Engineer: Which part of the target does this antibody cover? The target is stage III sporulation protein D, from bacteria. The binder is an Fv, a paired heavy-chain and light-chain variable domain, and I number each chain straight through from its first residue.
Target sequence: MKGDPVQRAVLLGEYIVQHGATVRAAAAAFGCSKSTVHKDVSWRLRGISPTLFRQVQAILARNKAERHLRGGAATREKYSRLHHTAHPAH
Starting antibody, our first incumbent: VH: EVQLQQSGPGLVKPSQTLSLTCAISGDSISSNSVLWNWIRQSPSRGLEWLGRTFYARKWYNDYAVSVKSRITINPDTSKNQFSLQLNSVTPEDTAVYYCARLKVLSDDSPHTGVLGVWGQGTMVTVSS VL: QAVVTQPASVSGSPGQSITISCTGTSSDVRDFDYVSWYQQHPGKAPKLIIYEDSKRPSGISYRFSGSKSGNTASLTISGLQAEDEANYYCSSFADFFSFGGGTKVTVL

Predicted structure:
Amino acid sequence: MKGDPVQRAVLLGEYIVQHGATVRAAAAAFGCSKSTVHKDVSWRLRGISPTLFRQVQAILARNKAERHLRGGAATREKYSRLHHTAHPAH
Amino acid sequence: EVQLQQSGPGLVKPSQTLSLTCAISGDSISSNSVLWNWIRQSPSRGLEWLGRTFYARKWYNDYAVSVKSRITINPDTSKNQFSLQLNSVTPEDTAVYYCARLKVLSDDSPHTGVLGVWGQGTMVTVSS
Amino acid sequence: QAVVTQPASVSGSPGQSITISCTGTSSDVRDFDYVSWYQQHPGKAPKLIIYEDSKRPSGISYRFSGSKSGNTASLTISGLQAEDEANYYCSSFADFFSFGGGTKVTVL
């Protein structure tokens, strides 16, 4: 898991998008600190993959809003749009 | 020493596809913490990042919004090269095109990528 | 989107010091972080001369120094020499690599 900050940041970002995960949940899943996850997806990932970074930030913003507003419909709508956005073909 | 050698035609007709190749020596295209970029430069637009490809367990791409619908960047691991294809070109695509290696620095600098190695540049003119 | 701005030109006499400014336009502090500077002579590719605001790659003269305060980064060239006549670009670590418009340095 360790040794390549590019790979770690990308894998953490994908996990968050795929599962709608919180920073805490991603940290638990990868066996690293919440601080590491936050640094990887909020700072490092921005310079690596702006596309994935924006998807992750949308998920994290939705999670914060859902905790505050309990707006399942708004969260579902945003999450649905993110899931229908395909990564460009290789 | 890492070096990037570009190749490809310098004249492309409007509506056709611009196609360039960047050959890598002194490094592997699959190297950890490295992103492989295409950047162009014109008098009217200055330096403009177009997109990148990189390896992190699988291949990823990211493209500038301005060209996203027309651009493809492909790695070729057997040749240690990566390519640029830009479809449906117009005279506005006339520029010097550069490939460049972005090294993402270690954990002690989590926000920093440096474009430390550049290809020699390819002048591409889009004209009838 | 333009994240950073630079003056179009700066000039100085041999032996003097000049400073080129690079100002971030975004309200998000992450959009103006870890500034890099590139030197470009006519017909040549850009060359990295400063990264992480103030660090010099191996082989870059100590006459080049970088600093940053708030939303403004500065490149200072001391002991100005004829070969320093070139275009200079700043960039910030943003969503995409965002380059300034460039500053032409003229040695009088």
């Amino acid at each position: 898991m360790k040794g390549d900050p590019v790979q770690r940041a990308v894998l953490l970002g994908e996990y968050i998008v795929q599962h709608g995960a919180t920073v805490r949940a991603a940290a638990a899943a990868f066996g690293c600190s919440k601080s590491t996850v936050h640094k990887d997806v909020s700072w490092r990932l921005r310079g690596i993959s702006p596309t994935l970074f924006r998807q992750v930030q949308a998920i994290l913003a939705r999670n914060k809003a859902e905790r505050h507003l309990r707006g399942g419909a708004a969260t579902r709508e945003k999450y649905s749009r993110l899931h229908h956005t395909a990564h460009p073909a290789h | 020493e890492v070096q990037l050698q570009q190749s490809g035609p310098g004249l492309v007709k409007p509506s056709q596809t611009l196609s360039l190749t960047c050959a890598i020596s002194g490094d592997s295209i699959s190297s950890n913490s490295v992103l492989w970029n295409w950047i162009r430069q014109s008098p009217s637009r200055g330096l403009e990042w177009l997109g990148r490809t990189f390896y992190a367990r699988k291949w990823y791409n990211d493209y500038a919004v301005s060209v996203k619908s027309r651009i493809t960047i492909n790695p070729d691991t057997s040749k240690n090269q990566f390519s640029l294809q830009l479809n449906s070109v117009t005279p506005e695509d006339t520029a010097v095109y550069y490939c460049a290696r972005l090294k993402v620095l270690s954990d002690d600098s989590p926000h920093t990528g440096v474009l430390g190695v550049w290809g020699q540049g390819t002048m591409v003119t889009v004209s009838s | 989107q333009a994240v950073v701005t630079q003056p179009a030109s700066v000039s100085g006499s041999p032996g003097q010091s000049i400073t080129i400014s690079c100002t971030g336009t975004s309200s998000d502090v992450r959009d103006f972080d870890y500034v890099s500077w590139y030197q470009q002579h006519p017909g040549k590719a850009p060359k990295l001369i400063i990264y992480e605001d103030s660090k010099r790659p191996s082989g870059i003269s100590y006459r080049f120094s970088g600093s940053k305060s708030g939303n403004t980064a500065s490149l200072t060239i001391s002991g100005l020499q004829a070969e320093d006549e070139a275009n200079y670009y700043c960039s910030s670590f943003a969503d995409f690599f965002s380059f300034g418009g460039g500053t032409k340095v003229t040695v009088l």

Analyst: It covers two neighboring stretches. One is the target's start and first helix, where V6, V10 and L11 offer a greasy strip beside the polar D4, Q7, R8 and E14. The other runs from K39 to T51, with W43, the basic R44 and R46, and then G47, I48, S49 and P50. The heavy chain spans both. F54 rests against V6, V10 and I48, K58 pairs with E14, and D107 pairs with R8 and R44. The light chain sits over W43, R46 and G47. All of this is computed, not measured: a structure prediction model supplies the poses, and each effect comes from comparing its scores for the interfaces. Whether any design really binds is unknown.

Engineer: The first design has three heavy-chain changes: L35I in CDR-H1, with Y60V and N61W in CDR-H2. What do you expect L35I + Y60V + N61W to do to the strength of binding, if anything?

Analyst: Weaken it, by a large margin in the prediction, so the incumbent stays. Before the changes, L35 lies against the target's I48, Y60 packs against V10 and E14 and hydrogen-bonds to E14, and N61 has no lasting contact. The variant's placement is too uncertain to say what the new residues touch. Valine cannot make Y60's side-chain hydrogen bond, which may contribute, but the three changes can't be separated.

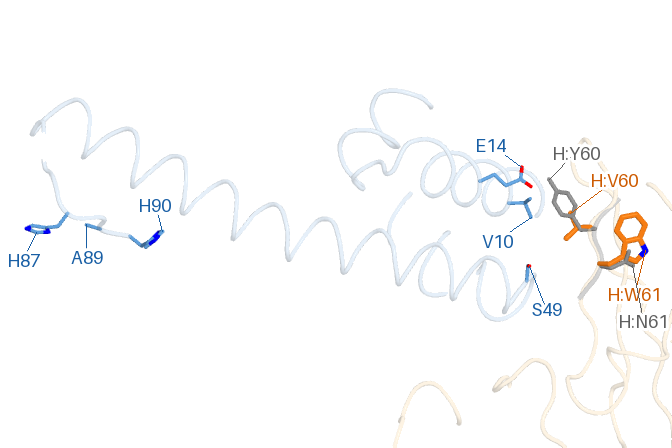
Close-up of heavy-chain Y60V and N61W, old side chains gray and new ones orange, with the target's V10, E14, S49, H87, A89 and H90 in blue. In every panel, a dashed line is a polar contact in that particular model; the discussion ignores those that don't recur across predictions.

Engineer: Next is heavy-chain D107E, in CDR-H3. Is its effect on affinity enhancing, neutral or detrimental?

Analyst: Neutral, as predicted; the incumbent is kept. D107 makes salt bridges to the target's R8 and R44. E107 keeps the one to R8, while its side chain also hydrogen-bonds to the backbone of G3 and its own backbone bonds to R44. The likely reason is that the negative charge is preserved among basic residues.

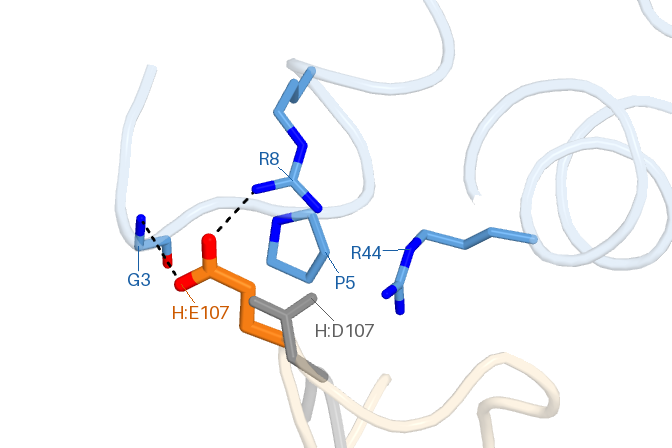
Close-up of heavy-chain D107E with the target's G3, P5, R8 and R44.

Engineer: Now take L35I and D107M in the heavy chain with D95Q in CDR-L3 of the light chain. Would L35I + D107M + D95Q beat the incumbent?

Analyst: Probably not; the model has them about even, and the incumbent remains. I35 still lies against I48. M107 gives up both salt bridges but packs against G3, D4, P5 and R8, and its backbone bonds to R8 and R44. Light-chain Q95 loses D95's salt bridge to R46. My inference is that the new packing offsets the lost charge pairs. I35 holding its place here also makes L35I a less likely culprit in the first design.

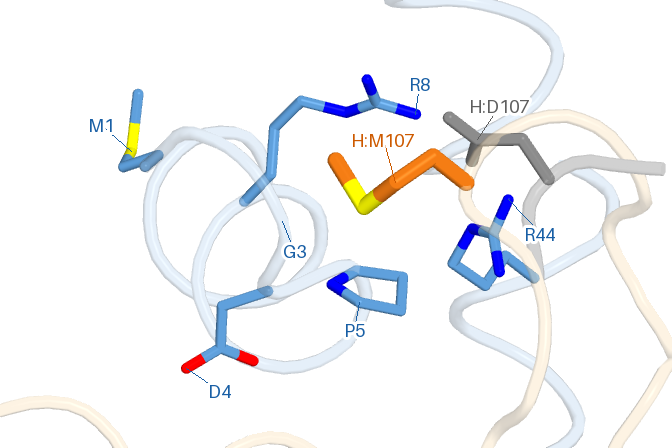
Close-up of heavy-chain D107M with the target's M1, G3, D4, P5, R8 and R44.

Engineer: Imagine a design that differs from the incumbent only by heavy-chain A56F, in CDR-H2. How does its affinity compare?

Analyst: Much lower, according to the prediction, so A56 stays. The alanine nestles against the target's Q7 and V10. With phenylalanine there, the model no longer settles on a reliable arrangement, so there are no new contacts to read. The probable problem is size: a large ring replaces a very small side chain at a spot already close to the helix.

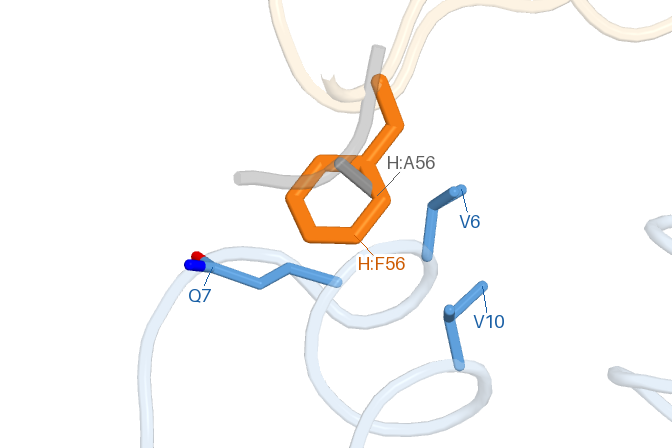
Close-up of heavy-chain A56F with the target's V6, Q7 and V10.

Engineer: The next design combines heavy-chain S33N in CDR-H1, heavy-chain H111K in CDR-H3 and light-chain D31E in CDR-L1. Does S33N + H111K + D31E strengthen, weaken or preserve binding?

Analyst: It strengthens it, by this estimate, and becomes the new incumbent. S33 hydrogen-bonds to the target's D4. The side chain of N33 instead bonds to the backbone of G3 and V6 and packs against D4, P5 and V6. K111 stays against W43 as H111 did, and E31 keeps the salt bridge to R46. Heavy-chain S106 also gains a backbone hydrogen bond to R44, and P110 reaches W43. The larger, still polar N33 shows the clearest new contacts, but the gain belongs to the trio.

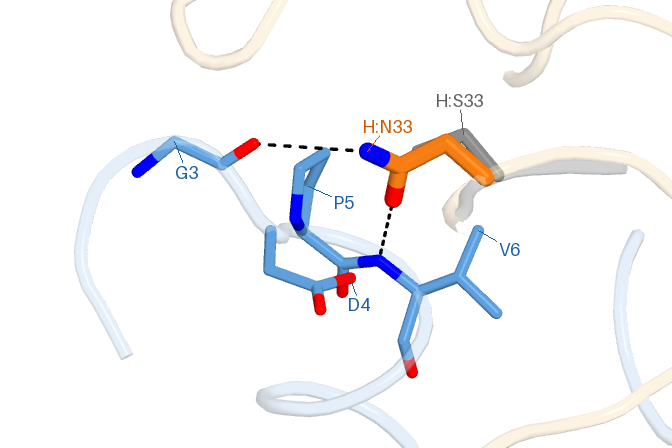
Close-up of heavy-chain S33N with the target's G3, D4, P5 and V6.

Engineer: On that incumbent, consider heavy-chain T112D in CDR-H3 with light-chain F93L and A94S in CDR-L3. What should T112D + F93L + A94S do to binding strength?

Analyst: Probably weaken it; the predicted loss is plain, and the incumbent holds. F93 packs against the target's G47, whereas L93 only grazes it. T112's slight touch on R44 disappears with D112, and S94 merely brushes R46 and G47, little more than A94 did. Losing the aromatic ring at 93 is a plausible cause, though the design doesn't isolate it.

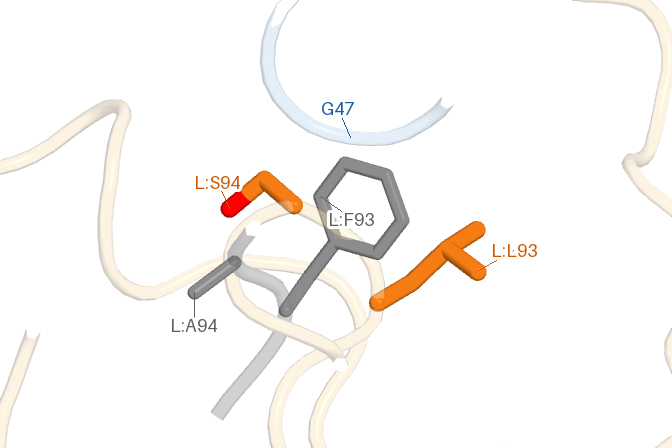
Close-up of light-chain F93L and A94S, the old binder laid onto the new pose, with the target's G47.

Engineer: How would you classify heavy-chain K111H, which puts the original histidine back in CDR-H3?

Analyst: Neutral, on the model's reading, so K111 is retained. Both side chains pack against the target's W43, and with H111 the light chain's R30 also hydrogen-bonds to the backbone of S42. Since either residue can cover W43, the lysine is probably not what lifted the incumbent.

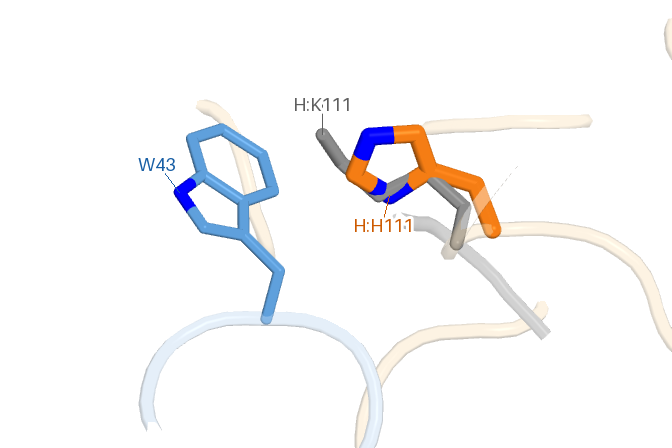
Close-up of heavy-chain K111H with the target's W43.

Engineer: Would heavy-chain R52M, in CDR-H2, beat the incumbent at binding the target?

Analyst: Probably not; it is predicted to fall short, and R52 stays. The arginine side chain hydrogen-bonds to the backbone of the target's G47 and I48. M52 packs against I48 but makes neither bond. As this is a single change, the inference is fairly direct: a greasy contact doesn't repay the lost polar ones.

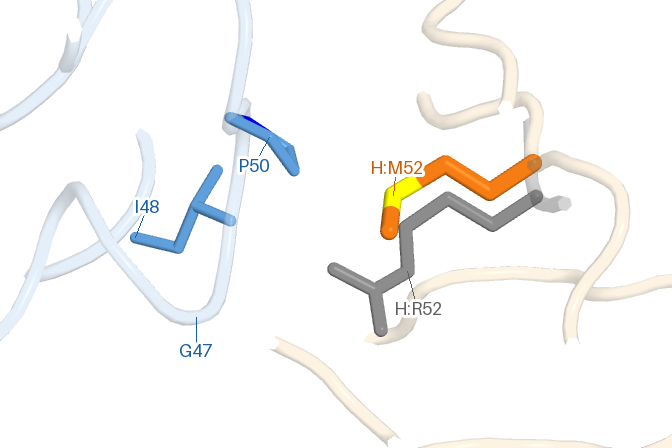
Close-up of heavy-chain R52M with the target's G47, I48 and P50.

Engineer: Now picture heavy-chain V104A in CDR-H3 together with light-chain F93D and F97L in CDR-L3. How does the affinity of V104A + F93D + F97L compare?

Analyst: Far lower than the incumbent's, by prediction, and nothing is carried forward. V104 packs against the target's V6, while A104 just skims it. D93 loses F93's hold on G47, L97 loses F97's light touch there, and S106's backbone bond to R44 goes too. Less hydrophobic cover on both chains probably matters, but the shares can't be divided.

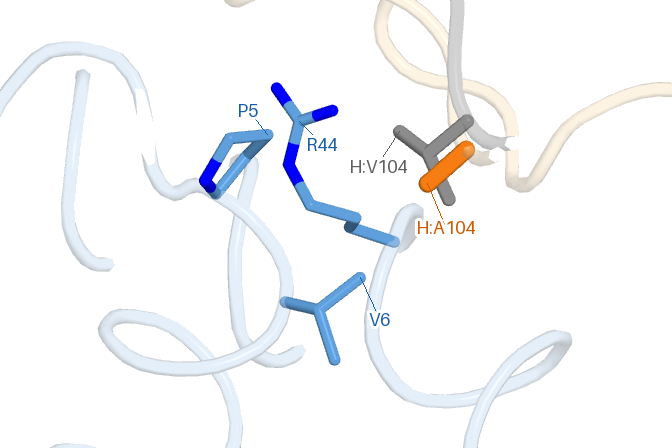
Close-up of heavy-chain V104A with the target's P5, V6 and R44.

Engineer: Next come heavy-chain F54V in CDR-H2 and light-chain D95R in CDR-L3. Does F54V + D95R strengthen, weaken or preserve binding?

Analyst: It weakens it severely, by this estimate; the incumbent is unchanged. F54 spans the target's V6, V10 and I48, while D95 has no lasting contact in this incumbent. The variant's pose is unreliable, so its contacts stay unknown. Valine is much smaller than phenylalanine and likely fills that greasy site poorly, though D95R may share the blame.

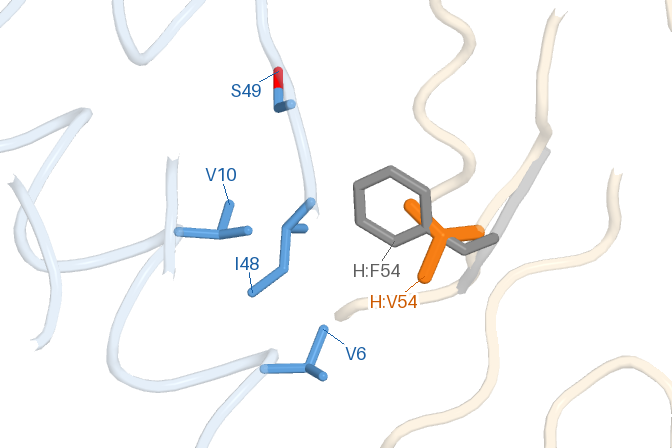
Close-up of heavy-chain F54V, the variant laid onto the earlier design's pose, with the target's V6, V10, I48 and S49.

Engineer: What about heavy-chain K111H again, this time with light-chain D95S? What would K111H + D95S do to the strength of binding, if anything?

Analyst: Probably nothing, says the prediction, and the incumbent carries on. H111 now only brushes the target's W43, and residue 95 lacks a lasting contact as either aspartate or serine. The model seems to put little weight on either side chain in this setting.

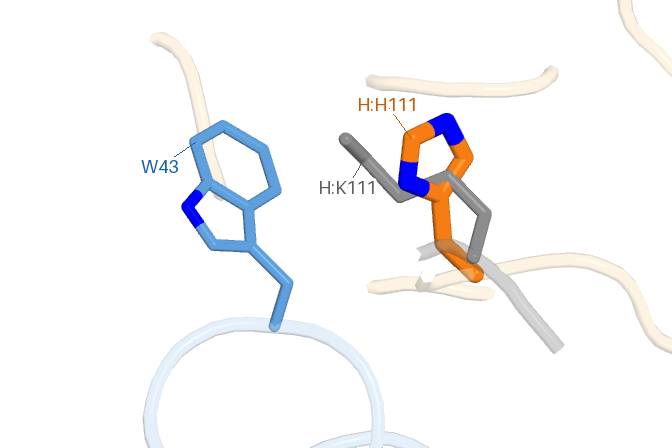
Close-up of heavy-chain K111H, made alongside light-chain D95S, with the target's W43.

Engineer: Classify heavy-chain L35K, in CDR-H1, combined with light-chain F93W, in CDR-L3: enhancing, neutral or detrimental?

Analyst: Detrimental, and strongly so in the prediction; both changes are dropped. L35 lies against the target's I48, and F93 against G47. No dependable pose emerges for the variant, so the new contacts can't be described. A charged lysine facing hydrophobic I48 is a likely fault, but F93W is not cleared.

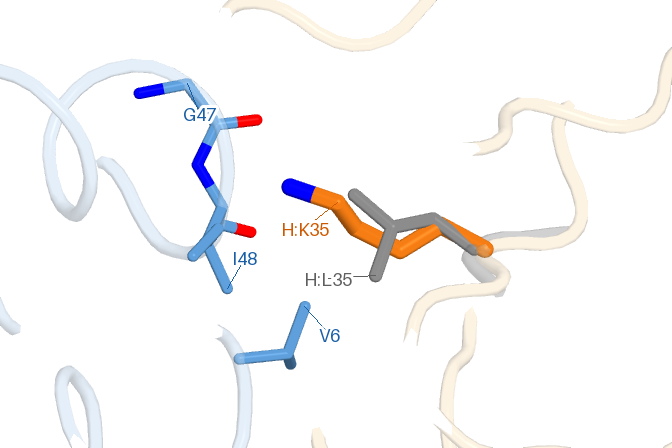
Close-up of heavy-chain L35K, the variant laid onto the earlier design's pose, with the target's V6, G47 and I48.

Engineer: Suppose heavy-chain R57L in CDR-H2 is joined by light-chain A94F in CDR-L3. Would R57L + A94F beat the incumbent?

Analyst: Most likely, yes; the model predicts tighter binding, and this design takes over as incumbent. L57 packs against the target's Q7 and L11, just as R57 did. At light-chain 94, alanine only skims R46, whereas phenylalanine packs against it. The larger side chain's extra cover is the visible gain, but the two changes come as a pair.

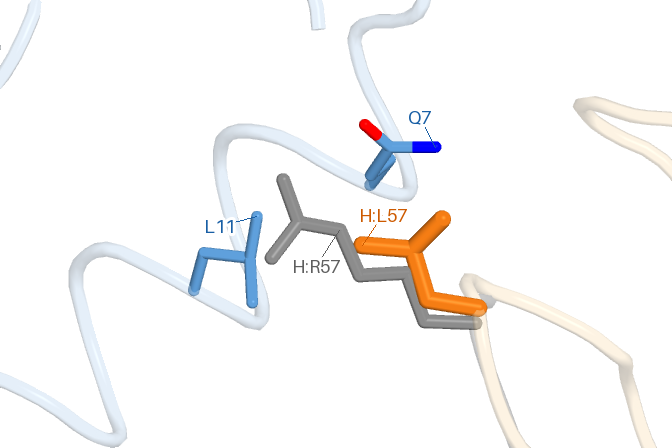
Close-up of heavy-chain R57L with the target's Q7 and L11.

Engineer: From there, take heavy-chain F54L with light-chain E31D and F94Y. How does the affinity of F54L + E31D + F94Y compare with the incumbent's?

Analyst: Much lower, as modelled, so the incumbent stands. L54 only grazes the target's V6 and I48 and loses V10. The light chain looks sound: D31 forms a salt bridge to R46, and Y94 packs against both W43 and R46. That points to residue 54, where leucine lacks the bulk of the aromatic ring, though the design doesn't prove it.

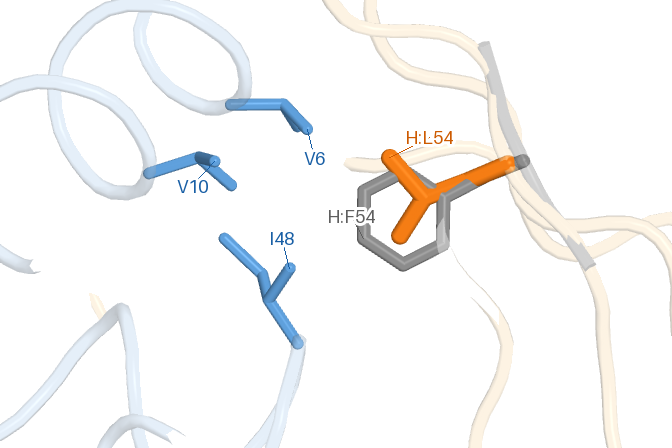
Close-up of heavy-chain F54L with the target's V6, V10 and I48.

Engineer: Light-chain F96G, in CDR-L3, is a single change. Does it strengthen, weaken or preserve binding?

Analyst: It strengthens it, by this estimate, and becomes the incumbent. F96 packs against the target's R46 and P50. G96 gives that up for a backbone-to-backbone hydrogen bond with G47. Nearby, D95 gains a backbone-to-backbone bond and a salt bridge with R46, and F93 reaches I48, while heavy-chain S109 loses a backbone bond to R44. Removing the bulky side chain probably lets the loop make these contacts.

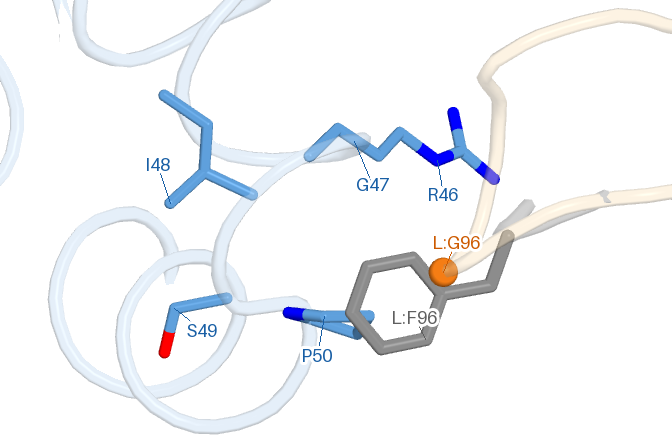
Close-up of light-chain F96G with the target's R46, G47, I48, S49 and P50.

Engineer: What would you expect light-chain E31D, in CDR-L1, to do on its own to the strength of binding?

Analyst: Probably nothing, the prediction suggests, so E31 stays. Yet E31 packs against the target's W43 and forms a salt bridge to R46, and D31 keeps neither contact reliably. The contacts alone don't explain why this costs so little.

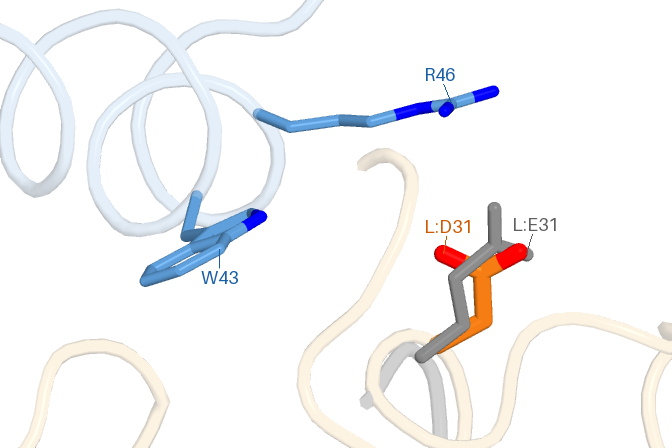
Close-up of light-chain E31D with the target's W43 and R46.

Engineer: How do you classify heavy-chain R52L and L57A, both in CDR-H2, with light-chain D95T in CDR-L3?

Analyst: Detrimental, with a large predicted loss; R52L + L57A + D95T goes no further. L52 loses the hydrogen bonds to the backbone of the target's G47 and I48, A57 loses L11 and only touches Q7, and T95 loses both links to R46. Elsewhere, N33 no longer packs against D4, and F93 lets go of I48. Lost polar and hydrophobic contacts probably add up, with no single change to blame.

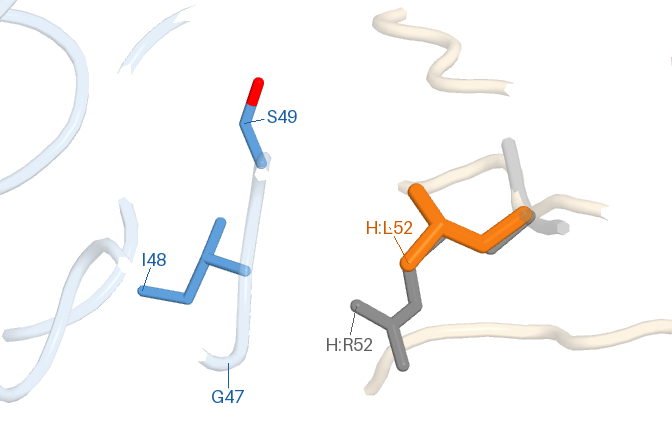
Close-up of heavy-chain R52L with the target's G47, I48 and S49.

Engineer: Would heavy-chain D108S in CDR-H3 plus light-chain R30G in CDR-L1 beat the incumbent?

Analyst: Probably not; D108S + R30G is predicted to come out even, and the incumbent is kept. D108 only brushes the target's K39 and R44, and R30 packs against W43. Neither replacement keeps a lasting contact, so these side chains appear dispensable here.

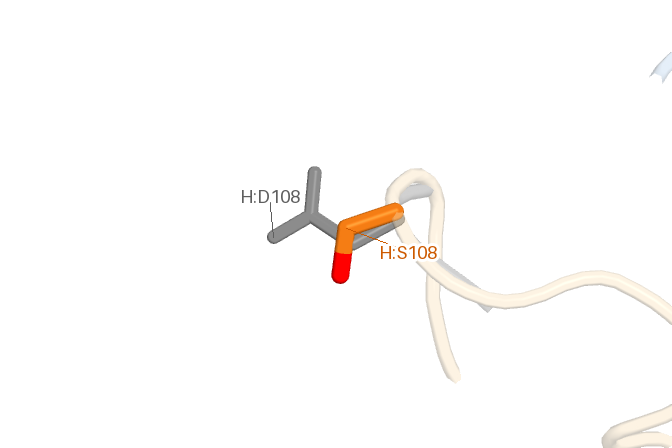
Close-up of heavy-chain D108S, with no target residue close enough to be drawn.

Engineer: Which design finishes as the overall best, and what does this target want from a binder?

Analyst: The best is the incumbent that came from F96G. It carries S33N, H111K and R57L in the heavy chain, and D31E, A94F and F96G in the light chain. It is predicted to bind far better than the starting antibody.
Final antibody: VH: EVQLQQSGPGLVKPSQTLSLTCAISGDSISSNNVLWNWIRQSPSRGLEWLGRTFYALKWYNDYAVSVKSRITINPDTSKNQFSLQLNSVTPEDTAVYYCARLKVLSDDSPKTGVLGVWGQGTMVTVSS VL: QAVVTQPASVSGSPGQSITISCTGTSSDVREFDYVSWYQQHPGKAPKLIIYEDSKRPSGISYRFSGSKSGNTASLTISGLQAEDEANYYCSSFFDGFSFGGGTKVTVL

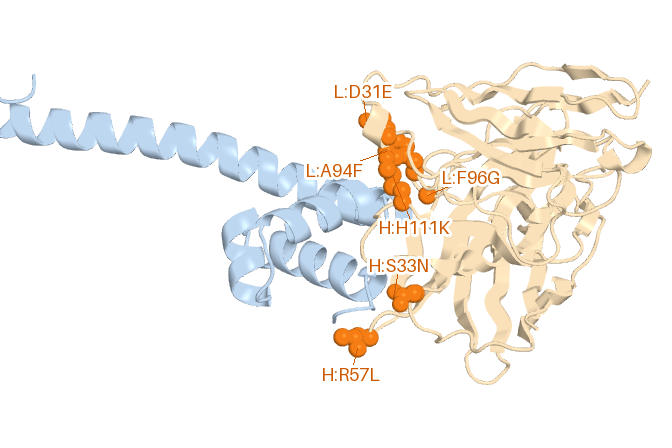
The whole final complex, target pale blue and binder pale orange, with the side chains that differ from the start as orange spheres.

Analyst: For the target's first helix, the predictions favor a large aromatic at heavy-chain 54, over V6, V10 and I48; valine and leucine both coincide with large losses, though never alone. They favor a small residue at 56, where phenylalanine alone is very costly. Position 35 wants an uncharged hydrophobic: isoleucine is tolerated in one combination, while lysine appears in a failed one. N33 suits the backbone of G3 and V6, and it is the likeliest source of its trio's gain, since reverting K111 or E31 later costs nothing.

Around G47 and I48, they favor a side chain at heavy-chain 52 that can hydrogen-bond to the backbone, as arginine does; methionine alone is worse. On the light chain, they favor phenylalanine at 93 and 94 and glycine at 96, with only the glycine tested by itself.

Some positions are forgiving. Heavy-chain 107 accepts glutamate, and methionine within a group; 111 accepts lysine or histidine; light-chain 31 accepts either acid. Light-chain D95 seems replaceable before F96G brings it onto R46, and less certainly afterward. K58 with E14, and D62 with S49 and T51, look valuable but are never varied.

What the predictions advise against is bulk at heavy-chain 56 or light-chain 96, charge at heavy-chain 35, and trading R52's hydrogen bonds for grease.